The surface a binder meets here is mixed. Greasy residues (Phe149, Leu170, Ala171, Ala172) share it with two histidines (His122 and His179) and with acids (Glu120, Asp177, and Asp88 nearby). The greasy patch rewards side chains that shed water easily, while the acids favor positive partners. A binder strand crossing this site has to serve both, often with neighboring residues.

The target is a lipocalin-like domain-containing protein from Acidobacteriaceae. Every structure and every outcome below comes from a computer model; nothing has been measured.

Target sequence: MRYLLAVLLLAAATLRPLAAQPAAPTPATDTLSSLDFLLGSWAAKTDAPAGTAGANANGTYAFRRDLDGHVLSRTSSADSCKGPQNFDCTHHDQLTIFADPHGLGASHNTSLFALYLDSEGHVIYYTVSTPDPHTAVFLSQGPPSAPKFRLTYHLEGIGPKAVMSGKFQLAAPGSDDFHSYLEWSGTKM

Starting binder, a 67-residue minibinder: MEEITLEEIVPYPLPGGKAKLRFYLEKENGEKFVYIYRFEETPENTPERVVKEVLDYLSKRYRIRRR

This is the structural model for those sequences.
């Protein structure tokens, strides 16, 4: 009597977690090497997206392996910058990309994550996905009351004429309706 | 002059008494964009006053409709 009730309660509990939730994601298969198309230095031209009139910057950004290949770091420098009133041309930031397949990746559909930090004190935690071999999508993680951020890199073409496009978008809190803030294109240096 | 629709204005506080206003906008062709204005909030520089200043600035470039 006692053992039968205990076995039934344990079986119901174990079956319920597996049956009641989406199947636990398989370990993510995205690896840091899937981002190798980003590697190098890129001479960037920032085009004002429709509606951010007068904002432009020219500069260089680079993706490099760091920490013996365990990290992909983005760094940047500006050659020139101007924009509308109160556009921050002194802005600088860091983006650090890493794989965490057994930590965060155990509960996500990707093993790739990034930390963004900037000179205004913003902190953005990203999941990183590679919907195809030449596209990387960084999607912010946070509560529903926070705005959402989406950073997309896409490599067009091959060889020395390849162009790396970038787009940074925002959605208001409680929305998935992304609006473009900055867009740029880069050629390999 | 191009027409835009103003969808939403979202304030965002920053450290040190600074703030942003994020203006969510849509063009007639459906393109969605955000204009971000940074300011320091003071008794003379209220969010309401800053909204009016930014809308005046944008109106020199766009015909603005409110949603």
């Amino acid at each position: 009597m006692r053992y039968l009730l205990a076995v039934l309660l344990l079986a119901a509990a174990t079956l319920r977690p597996l049956a009641a939730q989406p199947a636990a994601p398989t370990p993510a298969t995205d690896t840091l090497s899937s981002l190798d198309f980003l590697l190098g230095s890129w001479a960037a031209k920032t085009d004002a997206p429709a509606g951010t009139a007068g904002a432009n910057a020219n500069g260089t950004y680079a993706f490099r392996r760091d920490l013996d290949g365990h990290v992909l770091s983005r760094t940047s420098s500006a050659d020139s910058c101007k924009g509308p009133q109160n556009f921050d041309c002194t802005h600088h930031d860091q983006l650090t990309i890493f794989a965490d397949p057994h930590g965060l990746g155990a509960s996500h559909n990707t093993s790739l994550f990034a930390l963004y930090l900037d000179s205004e004190g913003h902190v953005i935690y990203y999941t990183v996905s590679t919907p195809d071999p030449h596209t990387a999508v960084f999607l912010s993680q946070g509560p529903p009351s926070a705005p959402k951020f989406r950073l997309t890199y896409h490599l067009e073409g091959i060889g020395p004429k390849a162009v790396m496009s970038g787009k940074f978008q925002l959605a208001a809190p409680g929305s998935d309706d992304f609006h473009s803030y900055l867009e740029w294109s880069g050629t390999k240096m | 002059m191009e027409e835009i629709t103003l969808e939403e204005i979202v304030p965002y506080p920053l450290p040190g008494g600074k703030a942003k206003l994020r203006f969510y906008l849509e063009k007639e062709n459906g393109e969605k964009f955000v204009y971000i204005y940074r300011f320091e909030e003071t008794p003379e520089n209220t969010p309401e006053r800053v909204v009016k200043e930014v809308l005046d600035y944008l109106s020199k470039r766009y015909r603005i409709r409110r949603r």

Three binder strands form most of the starting interface. On strand 1, Glu7 hydrogen-bonds to the target's His179 but sits near the like-charged Asp177, and Tyr12 lies against His122. On strand 2, Lys20 pairs with Glu120, while Arg22 and Tyr24 cover Leu170. On strand 3, Lys32 pairs with Asp177, Arg38 pairs with Glu120, and Val34 and Ile36 meet Tyr181.

Each mutant is compared with the reference, the best design so far. Once the swaps are named, pause and guess the result.

Mutant 1: positions 24 and 25

The swaps are Tyr24Phe and Leu25Lys, neighbors on strand 2. In the reference, Tyr24 packs against the target's Leu170, Ala171, Ala172 and His179. Leu25 only grazes His179.

It seems that the Tyr24Phe, Leu25Lys variant binds the target far less strongly than the reference, as predicted. The reference stays. The model cannot place this complex with confidence, so there are no new contacts to read. Leu25 had little contact to lose, so the old contacts do not explain the size of the fall.

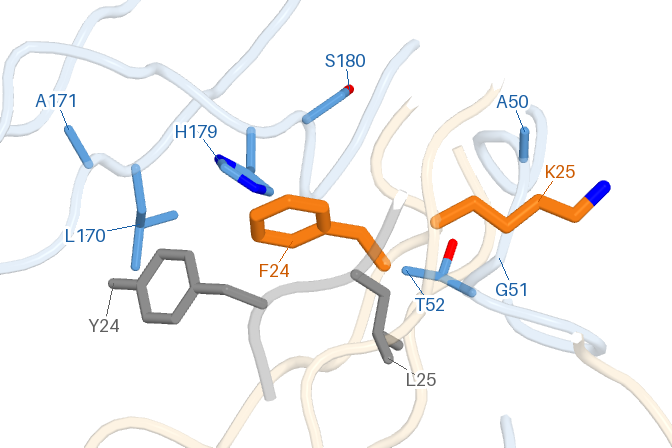
Tyr24Phe and Leu25Lys laid onto the earlier design's pose, with the old side chains gray, the new ones orange, and target residues including Leu170, Ala171 and His179 blue. Only one of the repeated predictions is pictured each time, with dashes for its possible hydrogen bonds; the description keeps to bonds found in a majority of the models.

Mutant 2: positions 24 and 32

Tyr24Phe returns, now with Lys32Glu on strand 3. Tyr24 covers the same greasy patch as before. Lys32 packs on Asp177 and His179, forms a salt bridge with Asp177, and shares a backbone-to-backbone hydrogen bond with Ser180.

With both swaps in place, the binder is predicted to bind the target much worse, and the reference is unchanged. Again no reliable pose emerges. A likely contributor is charge: glutamate replaces Asp177's positive partner with a second negative group.

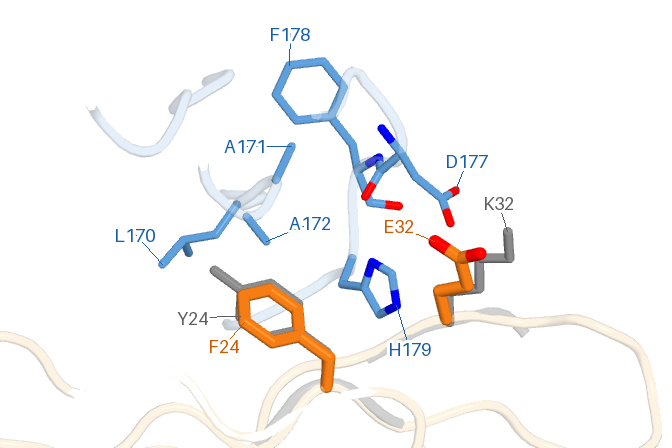
Tyr24Phe and Lys32Glu laid onto the earlier design's pose, near the target's Leu170, Asp177 and His179.

Mutant 3: positions 25 and 32

Here Lys32Glu is paired with Leu25Gln. Leu25 has its slight brush with His179, and Lys32 its salt bridge to Asp177.

Predicted binding with Leu25Gln and Lys32Glu worsens by a large margin, so the reference carries on. The model offers no trustworthy placement. Repulsion between Glu32 and Asp177 would fit this result as well as the previous one, but the glutamine's share cannot be separated out.

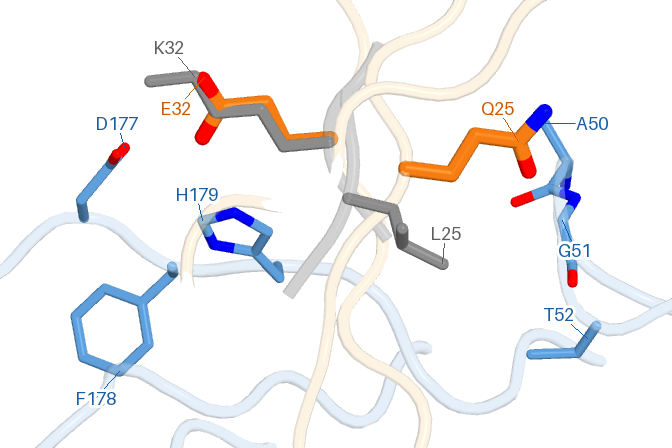
Lys32Glu and Leu25Gln laid onto the earlier design's pose, with the target's Ala50, Asp177 and His179 among the residues drawn.

Mutant 4: positions 8, 31 and 38

Three swaps come together: Glu8Asp, Glu31His and Arg38Asn. Glu8 lightly touches Ala172, and Glu31 has no lasting contact. Arg38 does more: it forms a salt bridge with Glu120, packs on Asp88, and hydrogen-bonds to Asn86 through its own backbone.

The grip of this variant on the target is predicted to loosen severely, and the reference holds its place. The new contacts cannot be read with confidence. Asparagine carries no charge, so losing the pairing with Glu120 is a plausible part of the cause.

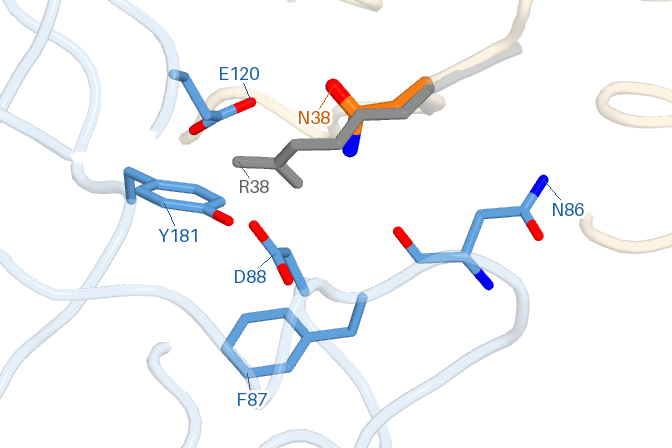
Arg38Asn laid onto the earlier design's pose, near the target's Asn86, Asp88 and Glu120.

Mutant 5: positions 25 and 31

The swaps are Leu25Tyr and Glu31Gln. Leu25 sits at the fringe near His179, and Glu31 touches nothing steadily.

It seems, on the model's prediction, that the Leu25Tyr, Glu31Gln variant binds far less strongly than the reference, which therefore remains. No dependable pose is found. Neither old residue had much contact to give up, so the contacts leave this large loss unexplained.

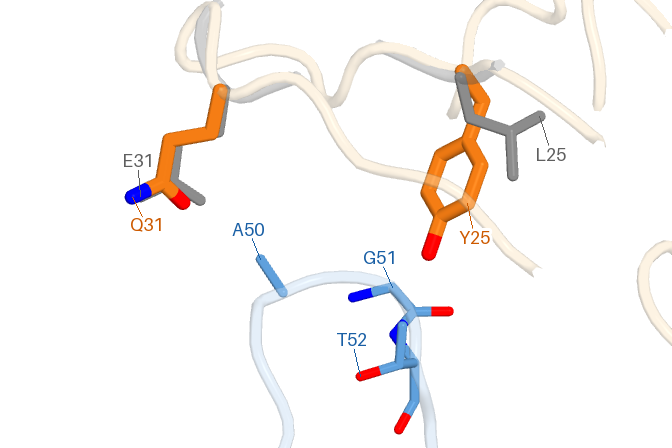
Glu31Gln and Leu25Tyr laid onto the earlier design's pose, with the target's Ala50, Gly51 and Thr52.

Mutant 6: positions 24 and 61

Tyr24Phe appears once more, this time with Arg61Leu on the helix. Tyr24 still covers Leu170, Ala171, Ala172 and His179. Arg61 has no steady contact with the target.

With these two swaps, the binder is predicted to bind the target better. Both are carried forward into a new reference. Phe24 keeps all four of the tyrosine's contacts, and Leu61 remains clear of the target. One plausible reason is that phenylalanine keeps the aromatic ring but drops a polar hydroxyl beside greasy neighbors.

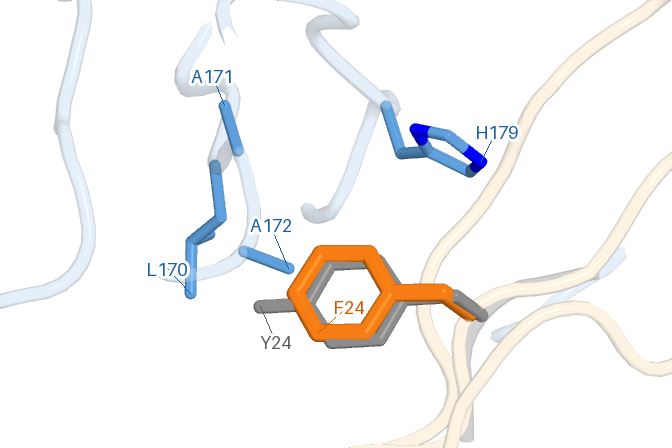
Tyr24Phe beside the target's Leu170, Ala171, Ala172 and His179.

Mutant 7: positions 20 and 54

The swaps are Lys20Asp on strand 2 and Val54Thr on the helix. Lys20 forms a salt bridge with Glu120 and a hydrogen bond with His122. Val54 makes no steady contact.

Binding with Lys20Asp and Val54Thr is predicted to worsen, and the reference stays. Neither new residue holds a steady contact, and the pose shifts. Tyr12 trades His122 for Pro147, Val34 gains Leu170, and contacts from Val10 to Pro173 and from Arg38 to Asp88 disappear. An acid facing Glu120 in place of a base probably contributes.

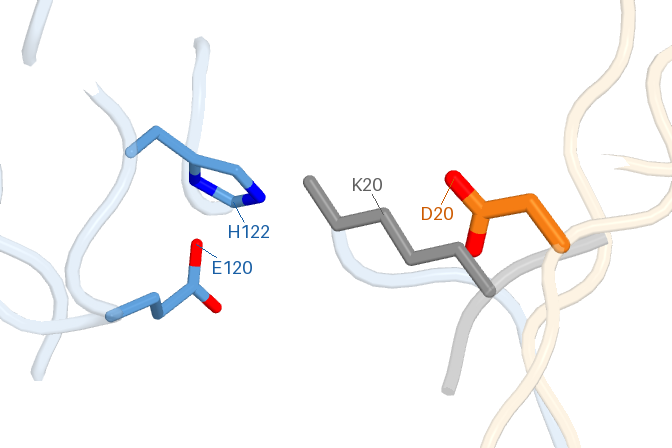
Lys20Asp near the target's Glu120 and His122.

Mutant 8: positions 16, 20 and 35

Lys20Asp is tried again, with Gly16Asn and Tyr35Thr. Lys20 has the same links to Glu120 and His122. Gly16 makes no steady contact, and Tyr35 just reaches Gly51, Pro84 and Asn86.

The grip of this variant is predicted to loosen, so the reference does not change. Asp20 and Asn16 have no steady partners, and Thr35 only skims Gly51 and Thr52. Phe33 gains Pro49, and the other rearrangements match those of the previous mutant. The lost charge pairing with Glu120 is again a reasonable suspect.

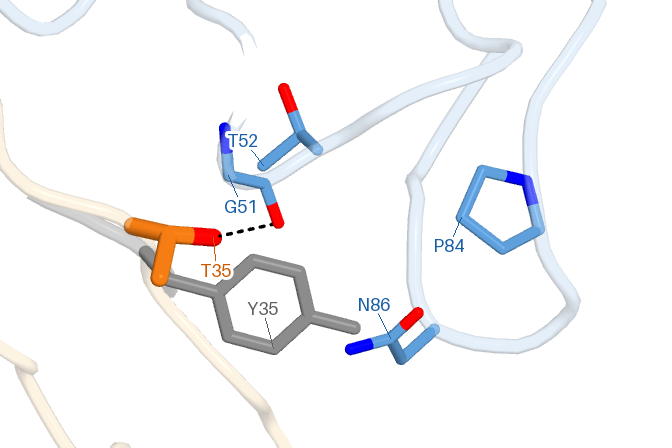
Tyr35Thr near the target's Gly51, Thr52, Pro84 and Asn86.

Mutant 9: positions 27 and 38

The swaps are Lys27Arg and Arg38Phe. Lys27 barely reaches Ala50. Arg38 packs on Asp88 and forms its salt bridge with Glu120.

It seems that the Lys27Arg, Arg38Phe variant binds much less strongly than the reference, by the model's estimate. The reference is kept. No confident placement is available. Phenylalanine cannot pair with Glu120's charge, which may matter while the rest of the interface is arranged as it is here.

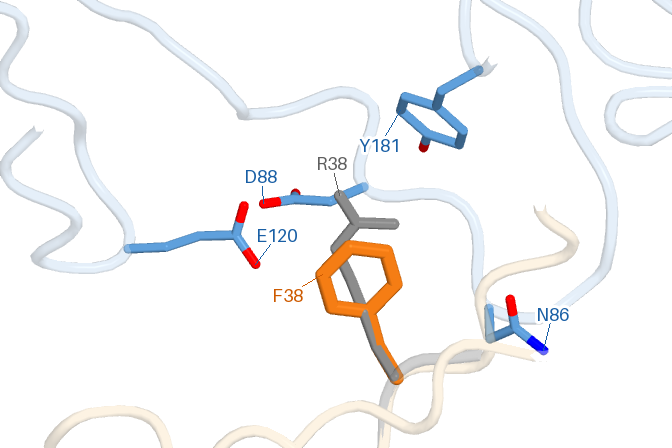
Arg38Phe laid onto the earlier design's pose, near the target's Asn86, Asp88 and Glu120.

Mutant 10: positions 3 and 22

The swaps are Glu3Lys and Arg22Ile. Glu3 touches nothing steadily, while Arg22 packs against Leu170.

With Glu3Lys and Arg22Ile in place, the binder is predicted to bind the target better, and both swaps join the reference. Ile22 still packs on Leu170, and Lys3 remains without a partner. Tyr12 gains Pro147 and Val34 gains Leu170. Isoleucine probably suits the greasy leucine better than a charged arginine does.

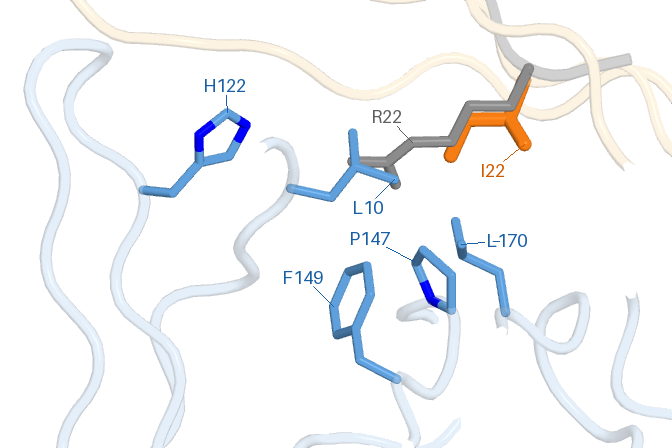
Arg22Ile near the target's His122, Pro147, Phe149 and Leu170.

Mutant 11: positions 20, 38 and 41

Three swaps arrive together: Lys20Asp, Arg38Phe and Glu41Ile. Lys20 packs on Leu10 and His122, hydrogen-bonds to His122, and pairs with Glu120. Arg38 also pairs with Glu120, and its backbone hydrogen-bonds to Asn86. Glu41 makes no steady contact.

Predicted binding with the three swaps improves, and all three enter the reference. Asp20 now hydrogen-bonds to His122, Phe38 packs on Glu120, and Ile41 stays without a contact. The pose shifts, and Ile36 gains Leu170. That extra greasy packing may help repay the lost salt bridges, but no single swap can take the credit.

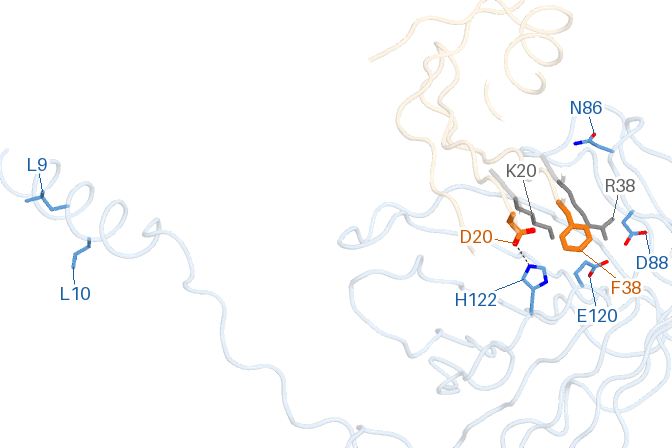
Arg38Phe and Lys20Asp near the target's Leu10, Asn86, Glu120 and His122.

Mutant 12: positions 37 and 38

The swaps are Tyr37Ser and Phe38Tyr. Tyr37 packs on Asn86, and Phe38 on Glu120.

The grip of this variant is predicted neither to tighten nor to loosen noticeably, and the reference stays. Ser37 loses its steady contact, while Tyr38 still packs on Glu120. Lys27 gains Ala50 and Tyr57 gains Pro84, which may offset the loss at position 37. At position 38, one aromatic ring has replaced another.

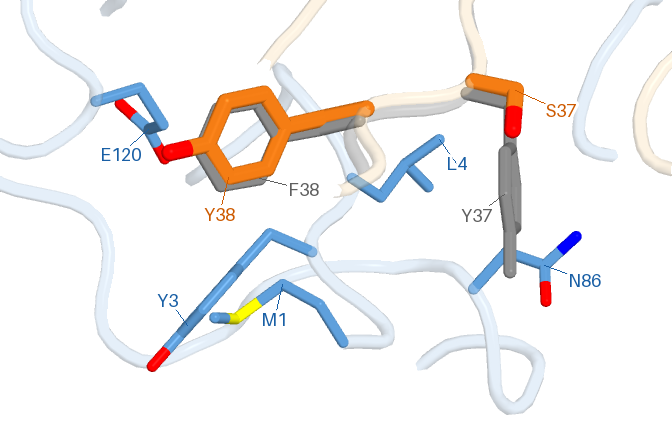
Phe38Tyr and Tyr37Ser near the target's Asn86 and Glu120.

Mutant 13: positions 12 and 32

The swaps are Tyr12Leu and Lys32His. Tyr12 now packs on His122, Pro147 and Phe149. Lys32 keeps its salt bridge with Asp177, its packing on His179 and its backbone link to Ser180.

It seems that the Tyr12Leu, Lys32His variant is predicted to bind less strongly than the reference, which is retained. Leu12 keeps only Pro147, though Ile22 gains that residue too. His32 has a hydrogen bond to Asp177 instead of the salt bridge. The smaller, non-aromatic leucine and the weakened charge pairing could both contribute.

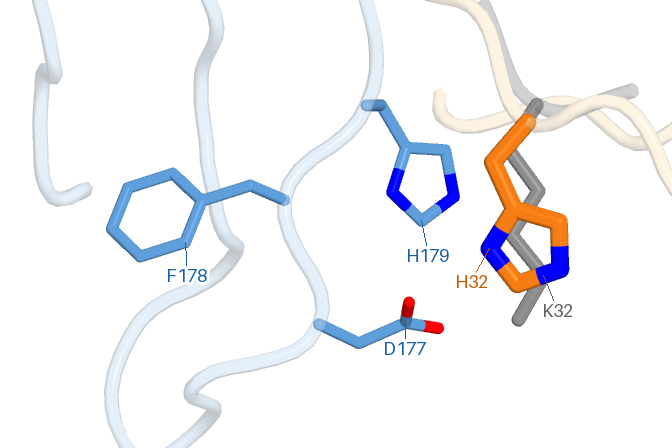
Lys32His near the target's Asp177, Phe178 and His179.

Mutant 14: positions 12, 22 and 38

The swaps are Tyr12Glu, Ile22Gln and Phe38Arg. Tyr12 covers His122, Pro147 and Phe149, Ile22 packs on Leu170, and Phe38 rests on Glu120.

With all three in place, the binder is predicted to bind the target far worse, and the reference is untouched. Glu12 barely meets Phe149. Gln22 still packs on Leu170, and Arg38 gains a salt bridge with Glu120 and a hydrogen bond to His122, while Asp20 loses its own bond there. Polar groups facing greasy residues probably cost more than the new salt bridge returns.

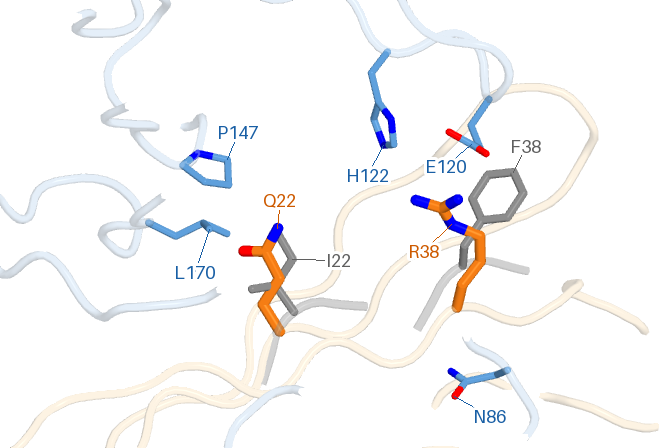
Phe38Arg and Ile22Gln near the target's Glu120, His122, Pro147 and Leu170.

Mutant 15: positions 25 and 32

The swaps are Leu25Phe and Lys32Phe. Leu25 grazes His179, and Lys32 holds Asp177 by its salt bridge.

Predicted binding with Leu25Phe and Lys32Phe worsens sharply, so the reference stands. Phe25 still only brushes His179. Phe32 keeps the packing on His179 and the backbone bond to Ser180 but loses Asp177. An uncharged ring cannot replace lysine's pairing with that acid, which is a likely part of the loss.

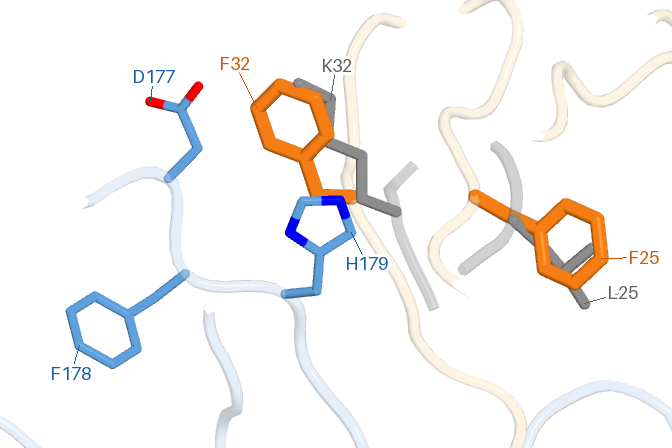
Lys32Phe and Leu25Phe near the target's Asp177, Phe178 and His179.

What this target wants

The best design overall is mutant 11. It carries seven swaps from the start: Glu3Lys, Lys20Asp, Arg22Ile, Tyr24Phe, Arg38Phe, Glu41Ile and Arg61Leu. It is predicted to bind far more strongly than the starting binder.

Final binder sequence: MEKITLEEIVPYPLPGGKADLIFFLEKENGEKFVYIYFFEITPENTPERVVKEVLDYLSKLYRIRRR

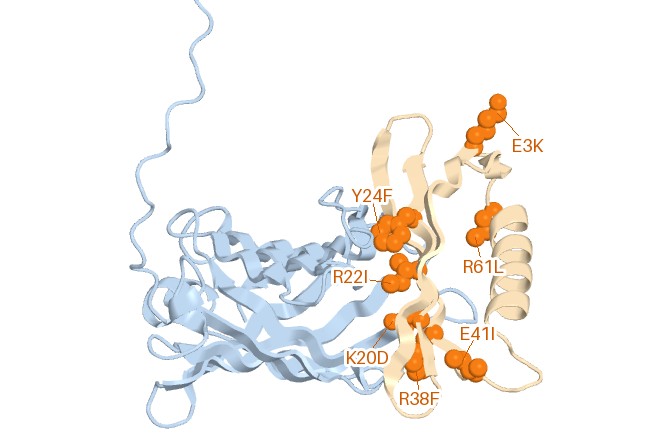
The whole final complex, with the target pale blue, the binder pale orange, and the side chains that differ from the start shown as orange spheres.

The predictions favor a greasy center. Phe24, Ile22, Val34 and Ile36 all pack on the target's Leu170, so these positions call for hydrophobic side chains, with an aromatic ring at 24. Position 12 favors tyrosine, which spans His122, Pro147 and Phe149; leucine and glutamate there both came with losses, though never alone.

Position 32 favors lysine, facing Asp177. Glutamate, histidine and phenylalanine all accompanied weaker predicted binding, so both an acid and the loss of the full positive charge look unwise. Leu25 is best left alone: four different replacements came with large losses, always beside another swap, and its few contacts do not say why.

Positions 20 and 38 depend on their surroundings. Lys20 and Arg38 can both pair with Glu120, yet Asp20 and Phe38 appear together in the best design, after each had accompanied losses in earlier backgrounds. Change them with their neighbors in mind, and do not assume that an added salt bridge will pay for polar groups set against the greasy patch.